Side-chain swaps in a nanobody against a DUF1541 domain

The nanobody covers a surface of β-strands and neighbouring loops on a DUF1541 domain-containing protein from Bacilli. Hydrophobic side chains lie there among histidines, charged residues and exposed backbone groups.

Target sequence: MYKVGESVILQHGHMPGMEGAEATVSGVFATTAYEVSFNPTNGGEREENHRWVIHEEISESTKGAFQPGEEVTLEANHMEGMEGATAIIDDAVTTNVYMVDYQPTDGGAVVRNHKWFVEEELAQ

Starting nanobody: AVQLQASGGGFVQPGGSLRLSCAASGFTLSKYLVGWFRQAPGKEREFVSYILELLDNTYYEDSVKGRFTISRDNSKNTVYLQMNSLRAEDTATYYCAALEIRFIIYDDYDYWGQGTQVTVSS

All structures here are computed, and the effect of each swap is inferred from those predictions rather than measured. Residues are numbered sequentially along each chain, not by an antibody scheme. Each design is compared with the working design, the best so far, which at first is the starting nanobody.

1. The binder's Y50, in CDR2, lies against target G27 and F29 and hydrogen-bonds to the backbone of V28. Its I101, in CDR3, rests on target W116. What follows from swapping Y to V at position 50 and I to D at position 101? Result: The pair is expected to reduce affinity sharply, and the starting design stays. The calculation cannot place this variant reliably. Valine lacks tyrosine's reach and hydroxyl, and aspartate puts charge into a hydrophobic contact, so either could be responsible.

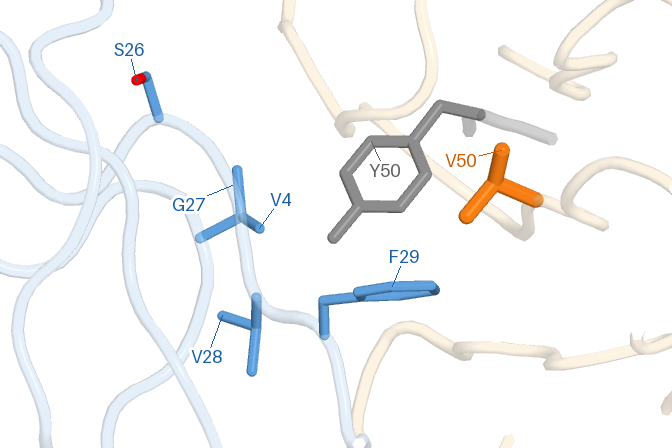
Y to V at position 50, with the old side chain gray, the new one orange, and target V4, S26, G27, V28 and F29 blue. The close-ups each come from a single predicted structure, whose polar contacts are dashed; the text counts only contacts that most of the models share.

2. Binder I101 touches target W116, while binder Y106, further along CDR3, contacts target V111 and H114. How does a design fare with I to T at position 101 and Y to F at position 106? Result: It is strongly disfavored by the calculation and is dropped. No dependable binding geometry emerges. Threonine may cover the tryptophan poorly, or the tyrosine hydroxyl may matter, but the two effects cannot be separated.

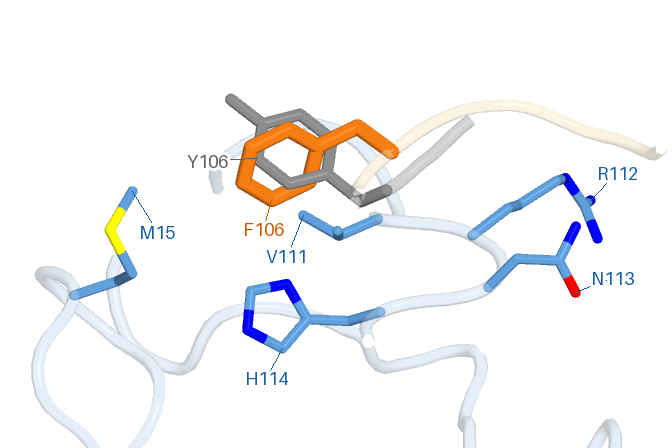
Y to F at position 106, beside target M15, V111, R112, N113 and H114.

3. In CDR3, F103 only grazes target N77. Does F to L at position 103 make a difference? Result: The swap is predicted to be tolerated, with no clear change, and the working design keeps phenylalanine. Leucine brushes target N77 and K115. Neither hydrophobic side chain seems to find much to grip.

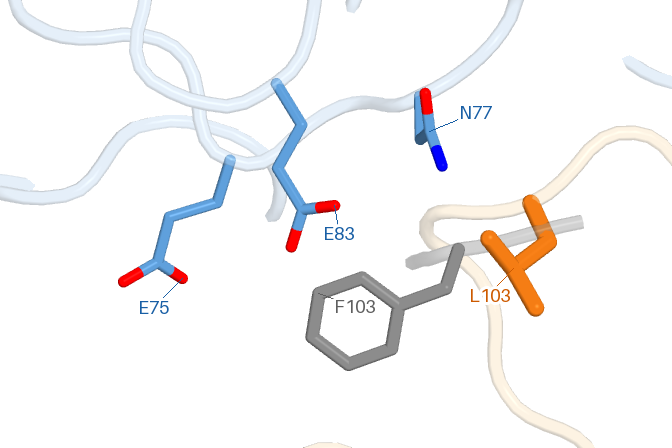
F to L at position 103, with target E75, N77 and E83.

4. The binder's next residue, I104, hydrogen-bonds through its backbone to target K115. What is the effect of I to S at position 104? Result: This variant is predicted to bind more tightly and becomes the working design. Serine keeps the same backbone bond, so the contacts do not explain the gain. A small polar residue may suit these polar target loops better than a branched hydrophobic one.

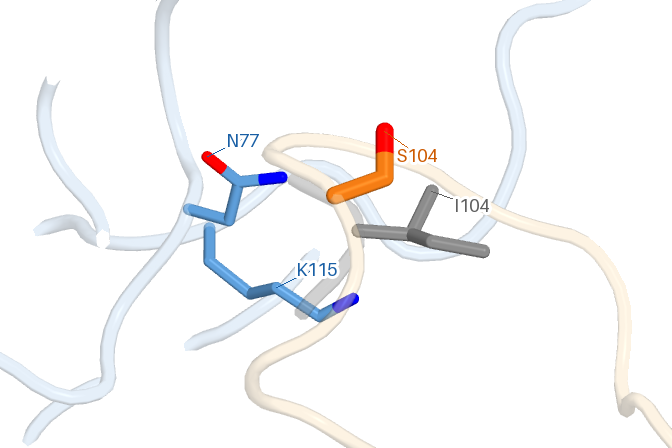
I to S at position 104, near target N77 and K115.

5. With serine beside it, binder F103 still makes only glancing contact with target N77. What about F to D at position 103? Result: The swap is expected to enhance affinity and is carried forward. Aspartate also just skims N77, but elsewhere binder Y106 gains contact with target M15, and framework D62 packs against target K3. Since leucine made little difference, the benefit plausibly comes from putting a water-friendly side chain at a largely exposed position.

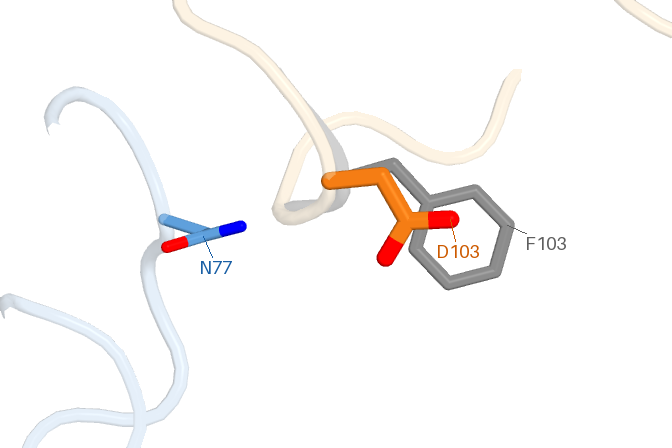
F to D at position 103, next to target N77.

6. D108 in CDR3 lies against target R112, with which it forms a salt bridge in the starting design. How does D to Q at position 108 compare? Result: The design is expected to be a much weaker binder, so aspartate stays. Glutamine only brushes target R112 and N113, and binder Y106 loses target M15. Removing a negative charge beside the arginine probably loosens this end of the loop.

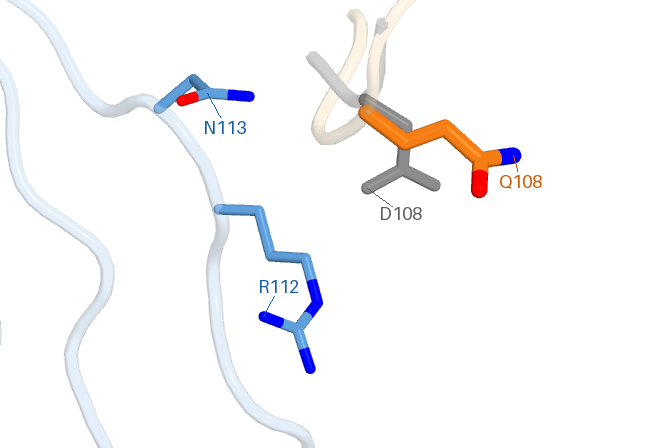
D to Q at position 108, with target R112 and N113.

7. In CDR2, N57 rests on target F29 and hydrogen-bonds to the backbone of A30. What does N to I at position 57 do? Result: It is predicted to be very damaging and is not kept. Isoleucine still touches F29 but makes no bond to A30, and binder D108 loses contact with target R112. Hydrophobic packing apparently cannot replace a polar partner for the target's backbone.

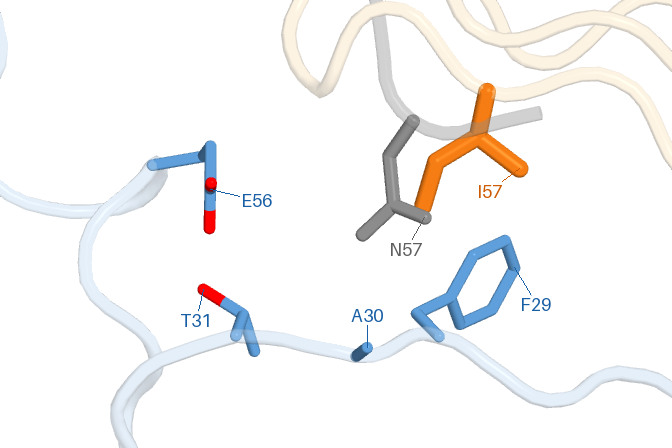
N to I at position 57, among target F29, A30, T31 and E56.

8. Binder S104 bonds through its backbone to target K115. Now that its neighbour is aspartate, what comes of S to I at position 104? Result: The reversal is predicted to bind more weakly, and serine remains. Isoleucine grazes target N77 and this time lacks the K115 bond. Packing is also lost between binder D62 and target K3, and between binder D108 and target R112. Serine is thus preferred with either neighbour, perhaps because it lets the loop settle more easily.

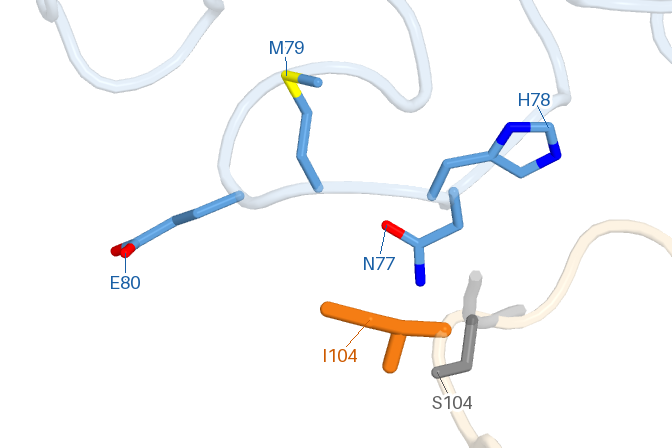
S to I at position 104, with target N77, H78, M79 and E80.

9. In CDR3, E100 has no consistent target contact, while D107 uses its backbone to hydrogen-bond with target R112 and N113. What happens with E to D at position 100 and D to S at position 107? Result: The pair is favored by the calculation, and both swaps enter the working design. D100 lightly touches target K115, and S107 keeps both backbone bonds. The shorter acid may sit better near the lysine, or serine may fit more easily along the strand, but neither can take the credit alone.

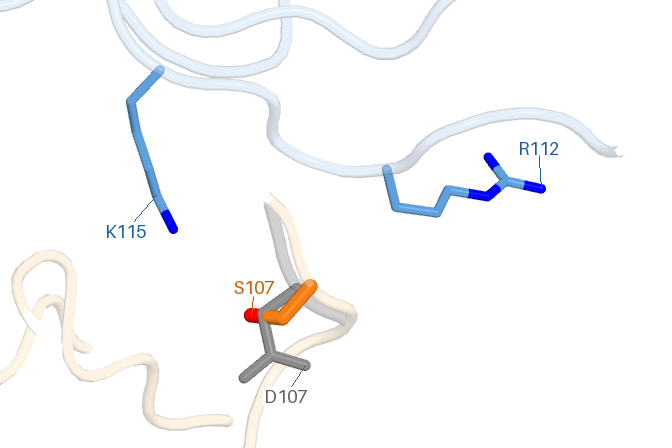
D to S at position 107, beside target R112 and K115.

10. Binder L99, in CDR3, contacts target M99 and N113. Binder R102 lies against target E57, forms a salt bridge with E75 and pairs backbone to backbone with N77. How do L to P at position 99 and R to P at position 102 fare together? Result: They are expected to reduce affinity greatly and are discarded. The modelled placement becomes uncertain. Proline restricts the backbone, has no amide hydrogen to donate and supplies neither original side chain, so either swap could disrupt CDR3.

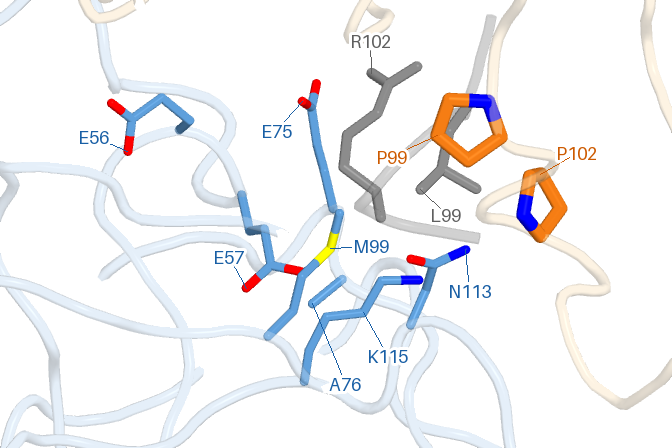
L to P at position 99 and R to P at position 102, laid onto the earlier design's pose, with target E57, E75, M99 and N113 among the residues drawn.

11. Binder S107 holds target R112 and N113 through backbone hydrogen bonds. What is expected of S to Q at position 107? Result: The calculation disfavors it, and serine is retained. Glutamine keeps both bonds and adds one to target K115. Binder I101 gains contacts with target E57 and K115, and binder Y59 with target V28, but binder L99 loses target M99. The longer side chain may shift the loop off that hydrophobic contact, so extra contacts need not mean a better fit.

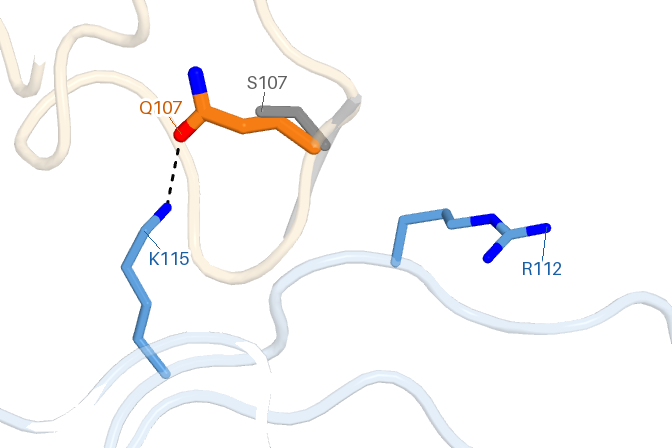
S to Q at position 107, with target R112 and K115.

12. Y109, late in CDR3, only skims target M99 and N113. How does Y to N at position 109 affect the design? Result: It is predicted to bind far more weakly, so tyrosine stays. Asparagine makes no lasting target contact. Binder S104 trades target K115 for N77 and H78, binder I105 reaches target M79, and binder N57 loses target F29 and A30. Such widespread changes suggest that the ring supports the shape of CDR3 and, through it, the nanobody's orientation.

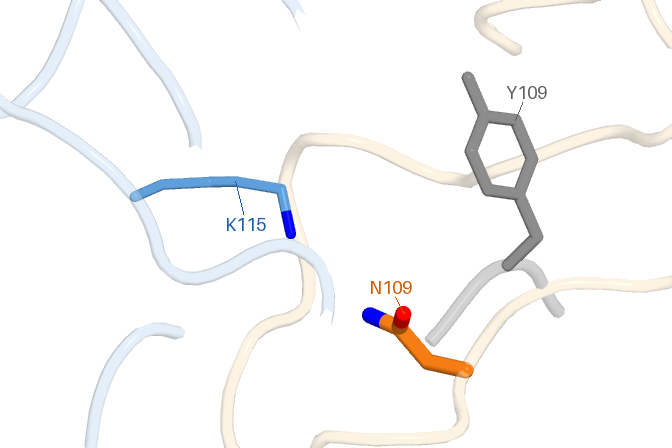
Y to N at position 109, with the earlier binder laid onto the new pose and target K115 drawn.

13. Binder R102 contacts target E57, makes a salt bridge with E75 and shares a backbone bond with N77. What does R to N at position 102 bring? Result: This design is expected to be a weaker binder and is set aside. Asparagine keeps the backbone bond and touches target E75 and A76, while binder I101 gains contact with target K115. The salt bridge and the E57 contact disappear, which suggests that this acidic patch prefers a long, positive side chain.

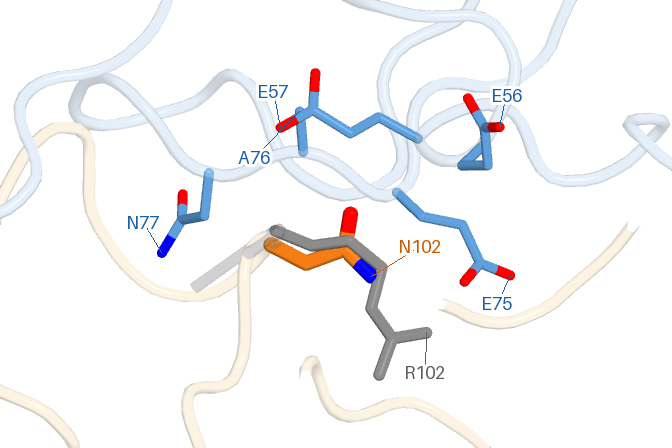
R to N at position 102, among target E56, E57, E75, A76 and N77.

14. Back in CDR2, N57 still lies on target F29 and bonds to the backbone of A30. What follows from N to R at position 57? Result: The swap is expected to reduce affinity, and asparagine remains. Arginine keeps the A30 bond but loses the F29 packing, while binder D103 gains a backbone bond to target N77. Isoleucine and arginine each preserve only one of asparagine's two roles, so the site seems to need both.

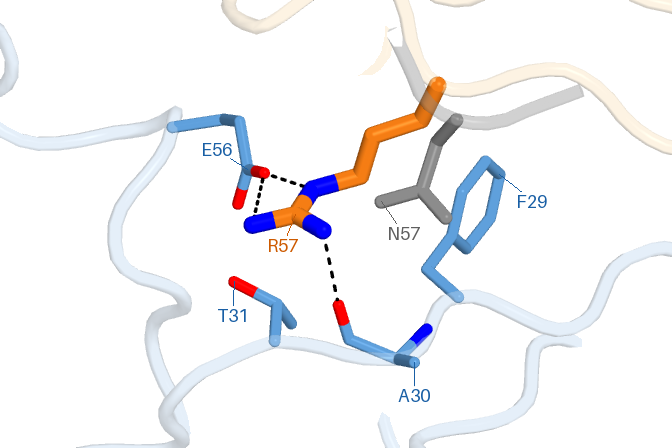
N to R at position 57, with target F29, A30, T31 and E56.

15. Binder Y106 now sits against target M15, V111 and H114. How does Y to K at position 106 turn out? Result: It is predicted to be severely damaging and is not carried forward. Lysine finds no stable partner. Binder I105 loses target H78 and H114, and binder S104 loses its bond to target K115. New contacts, from binder Y59 to target V28 and binder S104 to target H78, do not compensate. A flexible, charged chain is probably a poor substitute for a broad ring on this largely nonpolar patch.

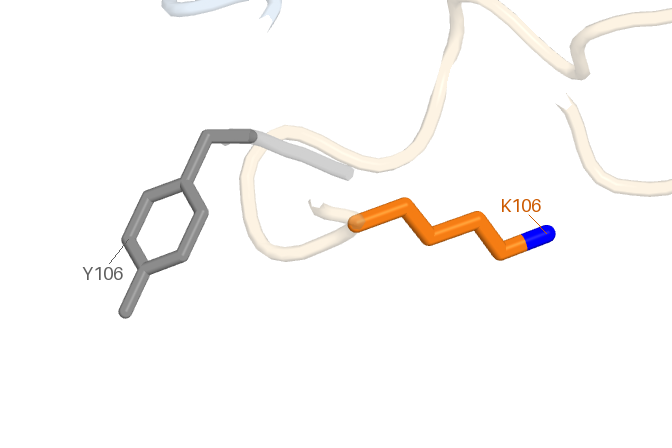
Y to K at position 106, with the earlier binder laid onto the new pose.

16. L54 in CDR2 leans on target E56. Does L to I at position 54 matter? Result: Predicted affinity is essentially unchanged, and the working design keeps leucine. Isoleucine touches E56 too, so this contact appears indifferent to where the side chain branches.

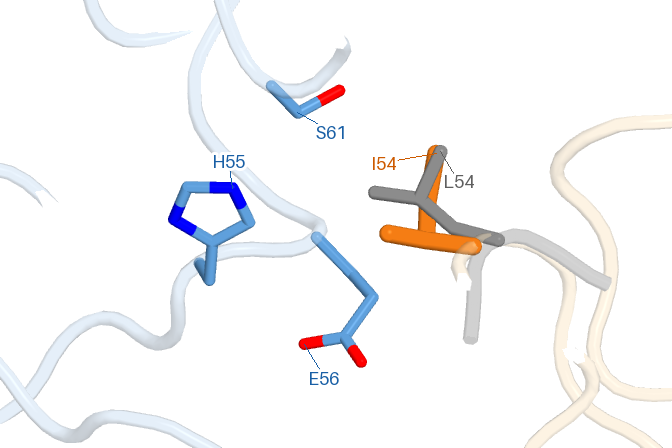
L to I at position 54, near target H55, E56 and S61.

The best design overall is design 9, which is predicted to bind much more tightly than the start. It carries four swaps, all in CDR3: E to D at position 100, F to D at position 103, I to S at position 104 and D to S at position 107.

Final nanobody: AVQLQASGGGFVQPGGSLRLSCAASGFTLSKYLVGWFRQAPGKEREFVSYILELLDNTYYEDSVKGRFTISRDNSKNTVYLQMNSLRAEDTATYYCAALDIRDSIYSDYDYWGQGTQVTVSS

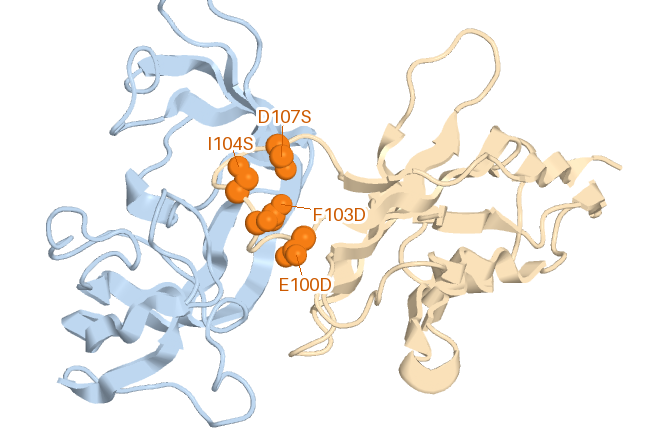
The final complex, with the target pale blue, the binder pale orange and the side chains that differ from the start as orange spheres.

Against this target, the predictions favor a CDR3 whose backbone hydrogen-bonds to target N77, R112, N113 and K115. Its preferred side chains are tyrosine at 106 over target M15, V111 and H114, arginine at 102 beside target E57 and E75, and aspartate at 108 near target R112. Tyrosine at 109 is favored despite little direct contact. Small polar residues do best at 103 and 104, and serine is preferred to glutamine at 107. Binder L99, I101 and I105 supply hydrophobic packing, although none is tested alone.

Around target F29, the modelled interface rests on binder L33, Y50, L52 and N57, with asparagine favored at 57, where it both packs and hydrogen-bonds. Position 54 accepts leucine or isoleucine. The predictions argue against hydrophobic residues at 103 and 104, removing the charges at 102 and 108, and losing the rings at 106 and 109. On the evidence of paired swaps only, they also discourage prolines at 99 and 102, valine at 50, polar residues at 101 and phenylalanine at 106.